User: A tyrosine juts from a helix of my target, a Roadblock/LC7 domain-containing protein from Xanthomonadales, near an extended N-terminal strand.

The target sequence is MSANTVPFPVQSRQFGKYFEYSRYNEVVRAMHGMLAGIPDGQACVLSTLDGHHLAHAAAPMLDAPRLAAVSSSLANMAETLTRDLGQHGFVDMVVQTDGGIAVIQRVPRPGQQMVMLTATGHETNPGLLASLTRHCATTISTLCTPSRDR

The starting minibinder is PEPVEIEIEKINDLGSLKATAKTEDDEMTLYLNPQENGTYIVFGKDNDGDPQEAEVAVLDEDLSIEEIAAVVFREMVKAKREGIAGIRVTIR

Predicted complex (target, then binder):
């Protein structure tokens, strides 16, 4: 028996701050479950608002930690825009590309929110994608470590 | 190599396991999360420490879960000492 070990740049996976480690597969299953219902689904990435990758369901070639950093930056900019418009929070952000559609939504949690990115090809309706993403985000929110403000 | 004392506990019905691993000098709790492709996502946590993470591929079908946990523990302890938070481990 032998082991070959290489560094893997996870940057700062902080899963334990938001979930019990025993819930990792429940979180990943919710994301895979959503994508399985989307024929042209490509990725789902969960991150902190600070850009830390927490979990994902995506093809191996996609850089989930980088997507986490980008999606958190976009979410923070959307919050700034919403505030400058005199509003209280963005609902979702839709990004249309030459290869498909991405939706970015907040995942509410007492204390500190998370961000979810879902990406598909062009076959998925943006409104449907936003609805499916919100449902997945709600499921994941129920899995978070209980709030200390109770 | 120094023998690793391993105690295993099932923690959910999705196959996740908690392994308490220790040697004379080091102790870590491992959360082993089997994936559909036969790999594991493993989190390691010591008494004081920042969490560590491993992606683990097991190519030897005859290894027990205790043997897998022991190898991952040793690799995570080594990575921790080098300031490395995440590793990819292939066990043969």

How do they meet?

Reply: Every structure and binding effect here is a computed prediction, not a measurement. The binder's sheet faces target Tyr21, Tyr24 and Asn25, while its last strand pairs with target Ser2 through Phe8. Each mutant is compared with the parent sequence, the best design so far.

User: What does Leu14Asp/Phe43Leu/Arg88Glu/Arg92Lys do to the binder?

Reply: Computed binding goes down, and the mutant cannot be placed reliably. Binder Leu14 lies against target Asn25, Glu26 and Arg29, and binder Phe43 against target Phe15, Tyr21 and Tyr24. Losing hydrophobic surface at either could matter.

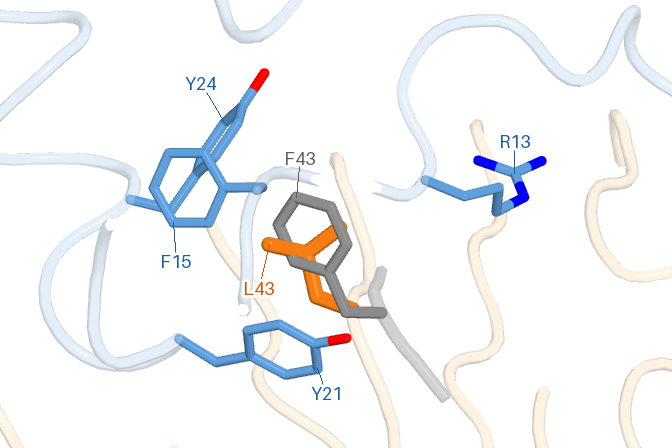
Phe43Leu beside target Phe15, Tyr21 and Tyr24, with the old side chain gray, the new one orange and target residues blue. These views use one predicted model apiece and draw its polar contacts as dashes; a bond that most other predictions lack is treated as absent in the text.

User: And Asn12Ala/Phe43Ala/Gly86Leu?

Reply: Predicted binding is much weaker, with no dependable arrangement. Alanine removes the binder's Phe43 ring and the Asn12 side chain that hydrogen-bonds to target Ser22. Leucine might also crowd the spot where binder Gly86 pairs with target Phe8.

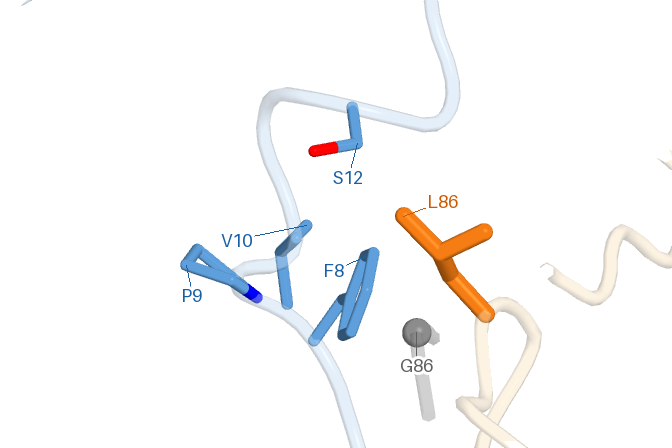
Gly86Leu near target Phe8, Pro9 and Val10.

User: What about Gln35Tyr/Lys45Arg/Leu63Lys/Thr90Ile?

Reply: This is predicted to destabilize the complex, leaving its geometry uncertain. The parent's Gln35 hydrogen-bonds to target Asn25, and its Leu63 touches target Met1. A bulky ring and a charge may suit those partners poorly.

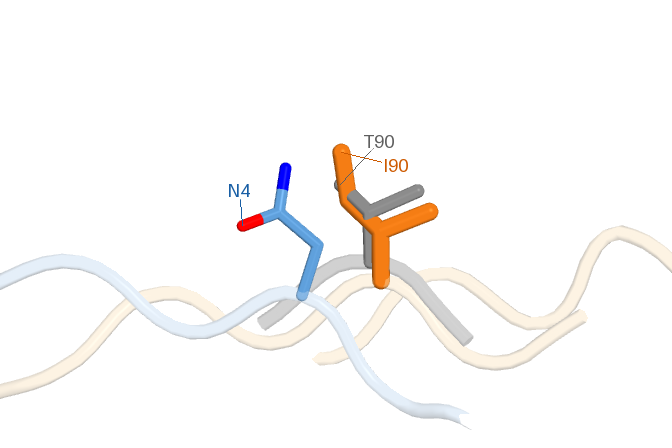
Thr90Ile beside target Asn4.

User: Next, Leu14Tyr/Asn33Phe/Glu75Ser/Ala85Leu?

Reply: The modelled interface deteriorates, and no clear placement emerges. Rings replace binder Leu14 and Asn33, both against target Asn25, while serine may be too short to keep binder Glu75's hydrogen bond to target Thr5.

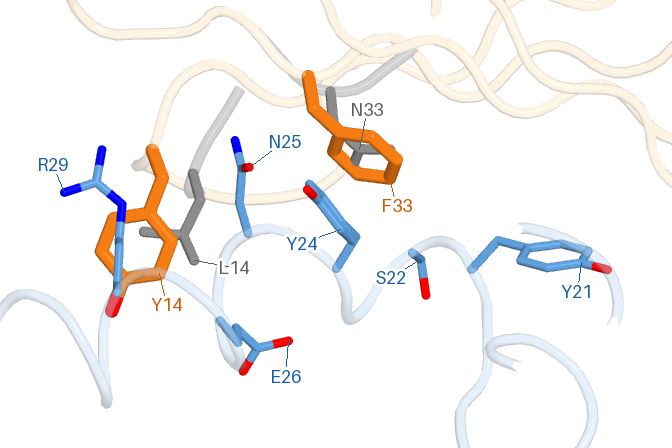
Asn33Phe and Leu14Tyr near target Tyr24, Asn25, Glu26 and Arg29.

User: How does Gln35His/Phe43Val/Arg88Glu fare?

Reply: Computed binding drops sharply, without a trustworthy structure. Binder position 43 again loses its ring, and glutamate offers less flat surface than Arg88 did against target Phe8. Neither effect is isolated.

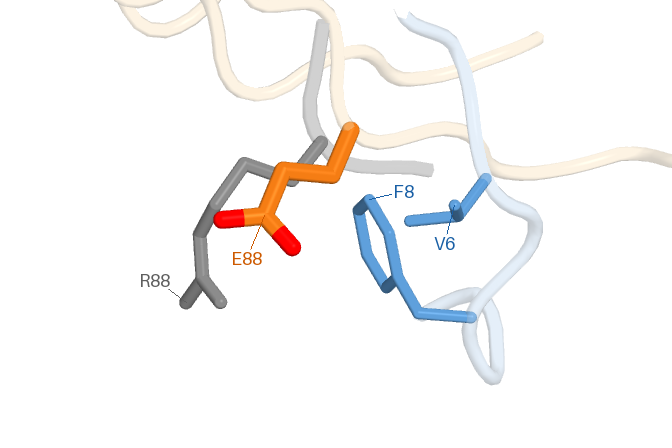
Arg88Glu beside target Val6 and Phe8.

User: What happens with Tyr31Ala?

Reply: Predicted binding is stronger. Alanine still touches target Tyr21, and binder Glu53 gains a hydrogen bond to the backbone of target Gln11. The smaller side chain may let the partners settle differently. This becomes the parent sequence.

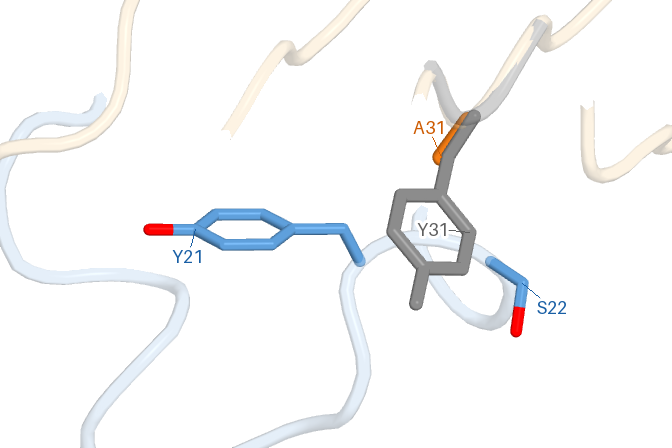
Tyr31Ala beside target Tyr21 and Ser22.

User: And Val89Ile?

Reply: The modelled interface deteriorates greatly. Valine rests against target Thr5, whereas isoleucine only grazes Ala3, Asn4 and Thr5. The extra carbon probably fits badly beside the paired strands.

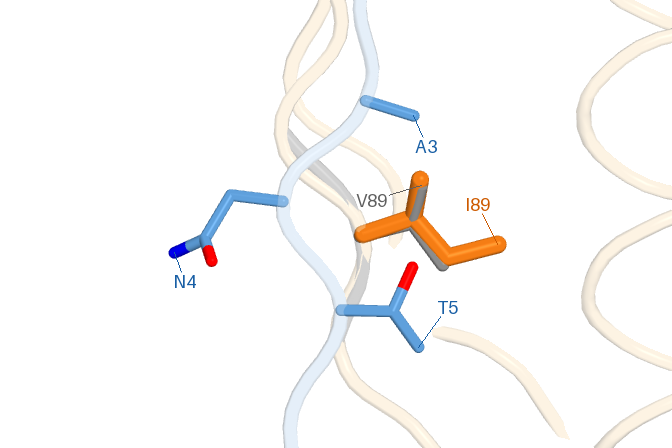
Val89Ile beside target Ala3, Asn4 and Thr5.

User: What about Glu53Gly?

Reply: Computed binding is essentially unchanged, so the parent stays. Glycine gives up glutamate's hydrogen bonds to the backbone of target Gln11 and Ser12. New contacts, including binder Phe43 with target Phe15 and binder Lys45 with target Tyr21, may compensate.

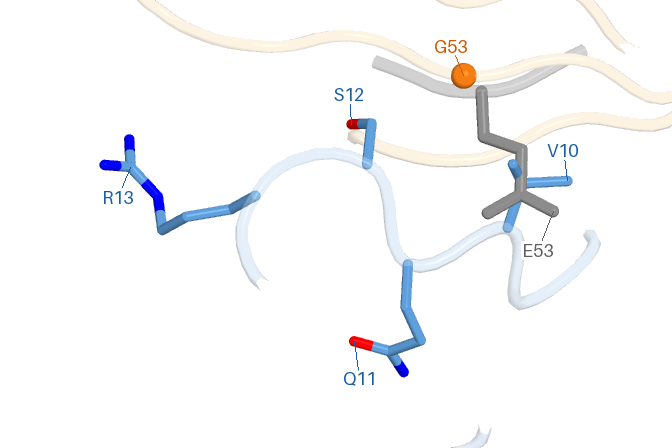
Glu53Gly near target Val10, Gln11 and Ser12.

User: Then Asn12Lys/Ala31Asp/Ile41Val/Glu53Thr?

Reply: These changes are predicted to destabilize the complex severely, and its arrangement is unresolved. The parent's Asn12 hydrogen-bonds to target Ser22 and Glu26. Aspartate would put a charge beside target Tyr21, and valine would offer target Tyr24 less surface.

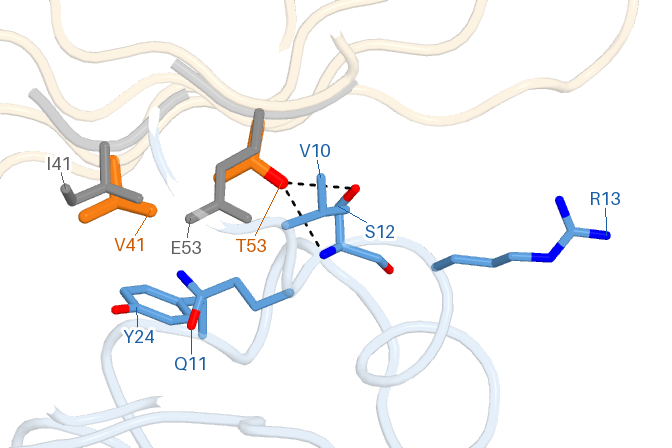
Glu53Thr and Ile41Val near target Val10, Gln11, Ser12 and Tyr24.

User: How about Leu14Phe/Ser16Gly/Leu63Phe/Glu75Gln?

Reply: Predicted binding is far weaker, with no reliable fit. Glycine lacks the hydroxyl of binder Ser16, which hydrogen-bonds to target Ser22. The phenylalanines may be too bulky where leucines meet the target's helix and Met1.

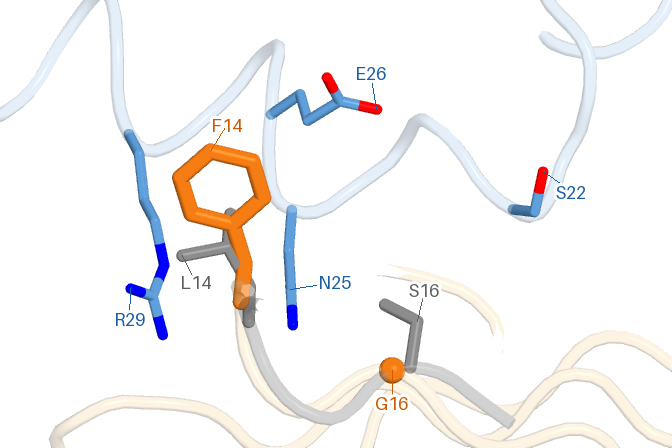
Leu14Phe and Ser16Gly near target Ser22, Asn25, Glu26 and Arg29.

User: And Glu36Arg/Val71Thr/Gly86Glu?

Reply: Computed binding falls steeply, and the binder's position is uncertain. Binder Glu36 forms a salt bridge with target Arg29, which arginine would likely repel. Threonine also brings polarity to target Met1, and position 86 gains bulk.

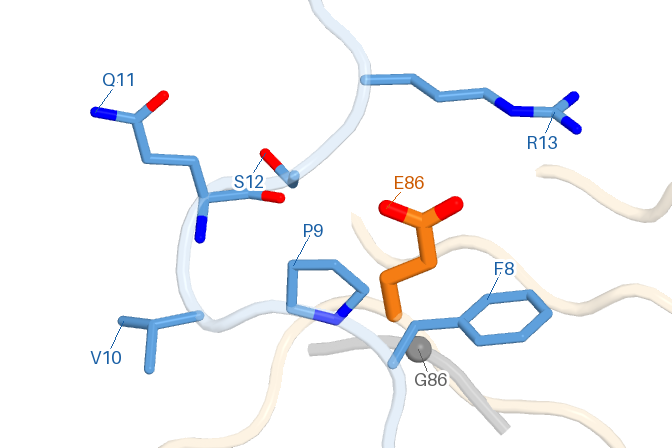
Gly86Glu near target Phe8, Pro9 and Val10.

User: What does Glu36Asp/Glu53Asn/Arg88Leu/Thr90Ala do?

Reply: The modelled interface gets much worse, leaving no credible structure. Aspartate may fall short of target Arg29. Binder Arg88 and Thr90 pair with target Val6 and Asn4, and alanine in particular favors strands less than threonine.

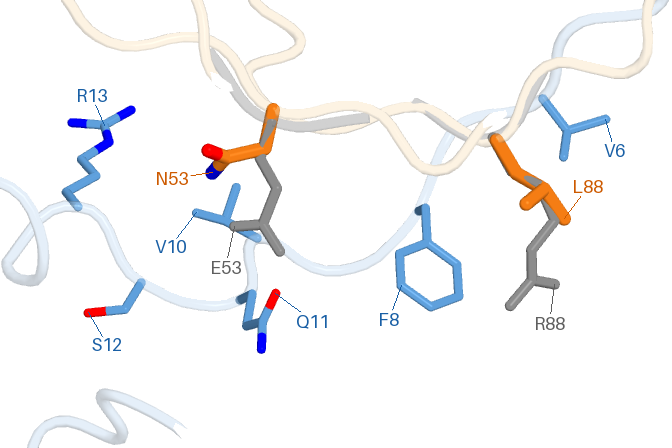
Arg88Leu and Glu53Asn near target Val6, Phe8, Gln11 and Ser12.

User: What about Met28Arg/Ala31Tyr/Asn33His/Thr90Val?

Reply: This mutant is predicted to stabilize the complex and becomes the parent sequence. Binder His33 keeps asparagine's hydrogen bond to the backbone of target Tyr21 and adds contact with Ser22. The restored Tyr31 touches both, while Arg28 makes no lasting contact. Backbone bonds fade between binder Val90 and target Asn4, and between binder Asn12 and target Ser22. Fuller coverage of the helix may outweigh that, but since alanine alone beat tyrosine, Tyr31 cannot simply take the credit.

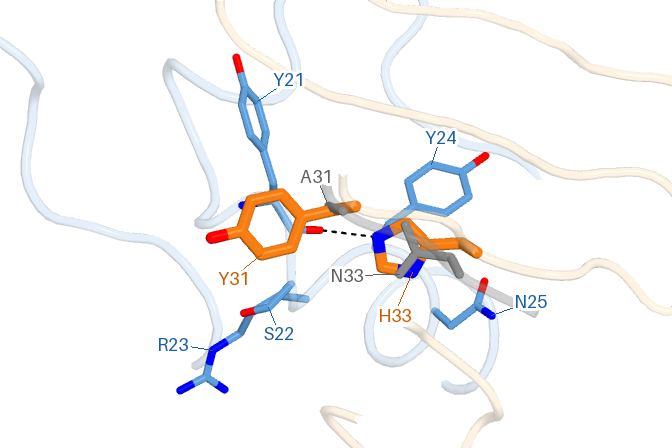
Asn33His and Ala31Tyr near target Tyr21, Ser22, Tyr24 and Asn25.

User: And Gln35Ile/Ile84Phe/Ile87Tyr/Val90Ser?

Reply: Computed binding goes down a long way. Isoleucine loses binder Gln35's hydrogen bond to target Asn25, a plausible cause. Binder Phe84 shifts from target Pro9 to Pro7, Tyr87 meets target Thr5, and Ser90 regains the backbone bond to target Asn4, without rescuing the mutant.

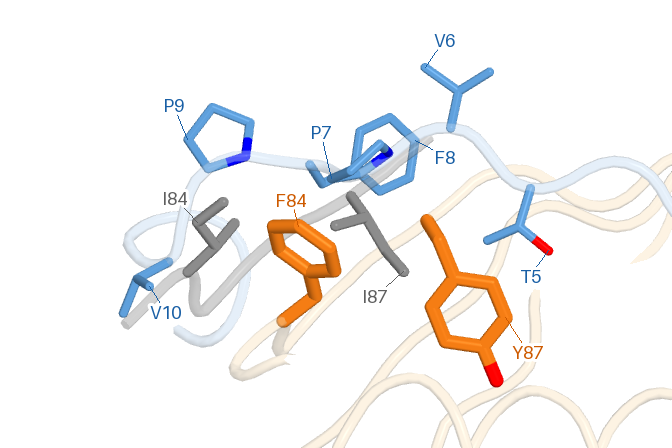
Ile87Tyr and Ile84Phe near target Thr5, Pro7 and Pro9.

User: How does Ile6Val/Asn47Glu/Pro51Val fare?

Reply: The modelled interface improves, so these changes are kept. Binder Val51 sits against target Tyr21, which proline only brushed. Binder Glu53 trades close contact with target Ser12 for Val10, and Glu55 reaches target Phe8. Positions 6 and 47 make no consistent contact, so Val51 is the likeliest contributor, though it is not tested alone.

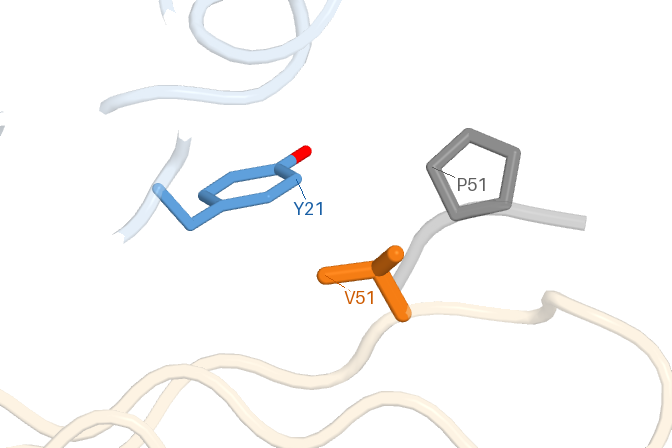
Pro51Val beside target Tyr21.

User: Which design is best overall?

Reply: That last mutant, with far stronger predicted binding than the start and a confidently modelled interface. It carries Ile6Val/Met28Arg/Asn33His/Asn47Glu/Pro51Val/Thr90Val.

Its sequence is PEPVEVEIEKINDLGSLKATAKTEDDERTLYLHPQENGTYIVFGKDEDGDVQEAEVAVLDEDLSIEEIAAVVFREMVKAKREGIAGIRVVIR

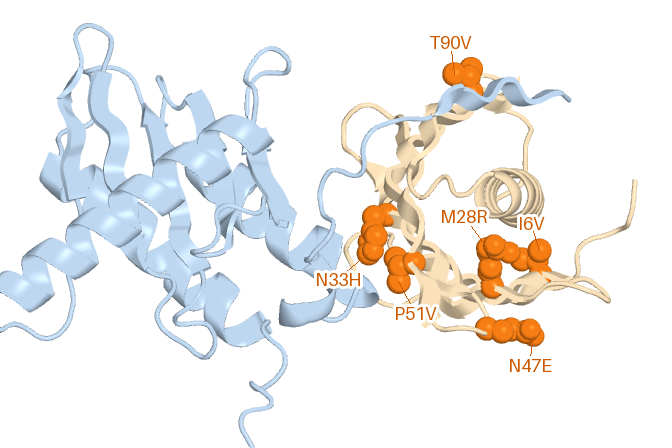
The final complex, with the target pale blue, the binder pale orange and side chains that differ from the start as orange spheres.

User: What does this target want from a binder?

Reply: The predictions favor an edge strand whose positions 86, 88, 90 and 92 pair with the backbone of target Phe8, Val6, Asn4 and Ser2. Beside it, compact Val89 and hydrogen-bonding Glu75 meet target Thr5, and aliphatic Leu63, Val71 and Ile91 surround target Met1.

On the target's helix, they favor covering Tyr21 and Tyr24 with the binder's hydrophobic Ile41, Phe43 and Val51, alongside His33 and Gln35 for hydrogen bonds to target Tyr21 and Asn25. Binder position 31 can take alanine or tyrosine depending on its neighbors, and Glu53 appears dispensable.

The clearest thing to avoid is isoleucine at binder position 89. Shrinking Phe43, enlarging Gly86 and replacing Leu14 or Gln35 also look unfavorable, though that evidence comes only from combined changes.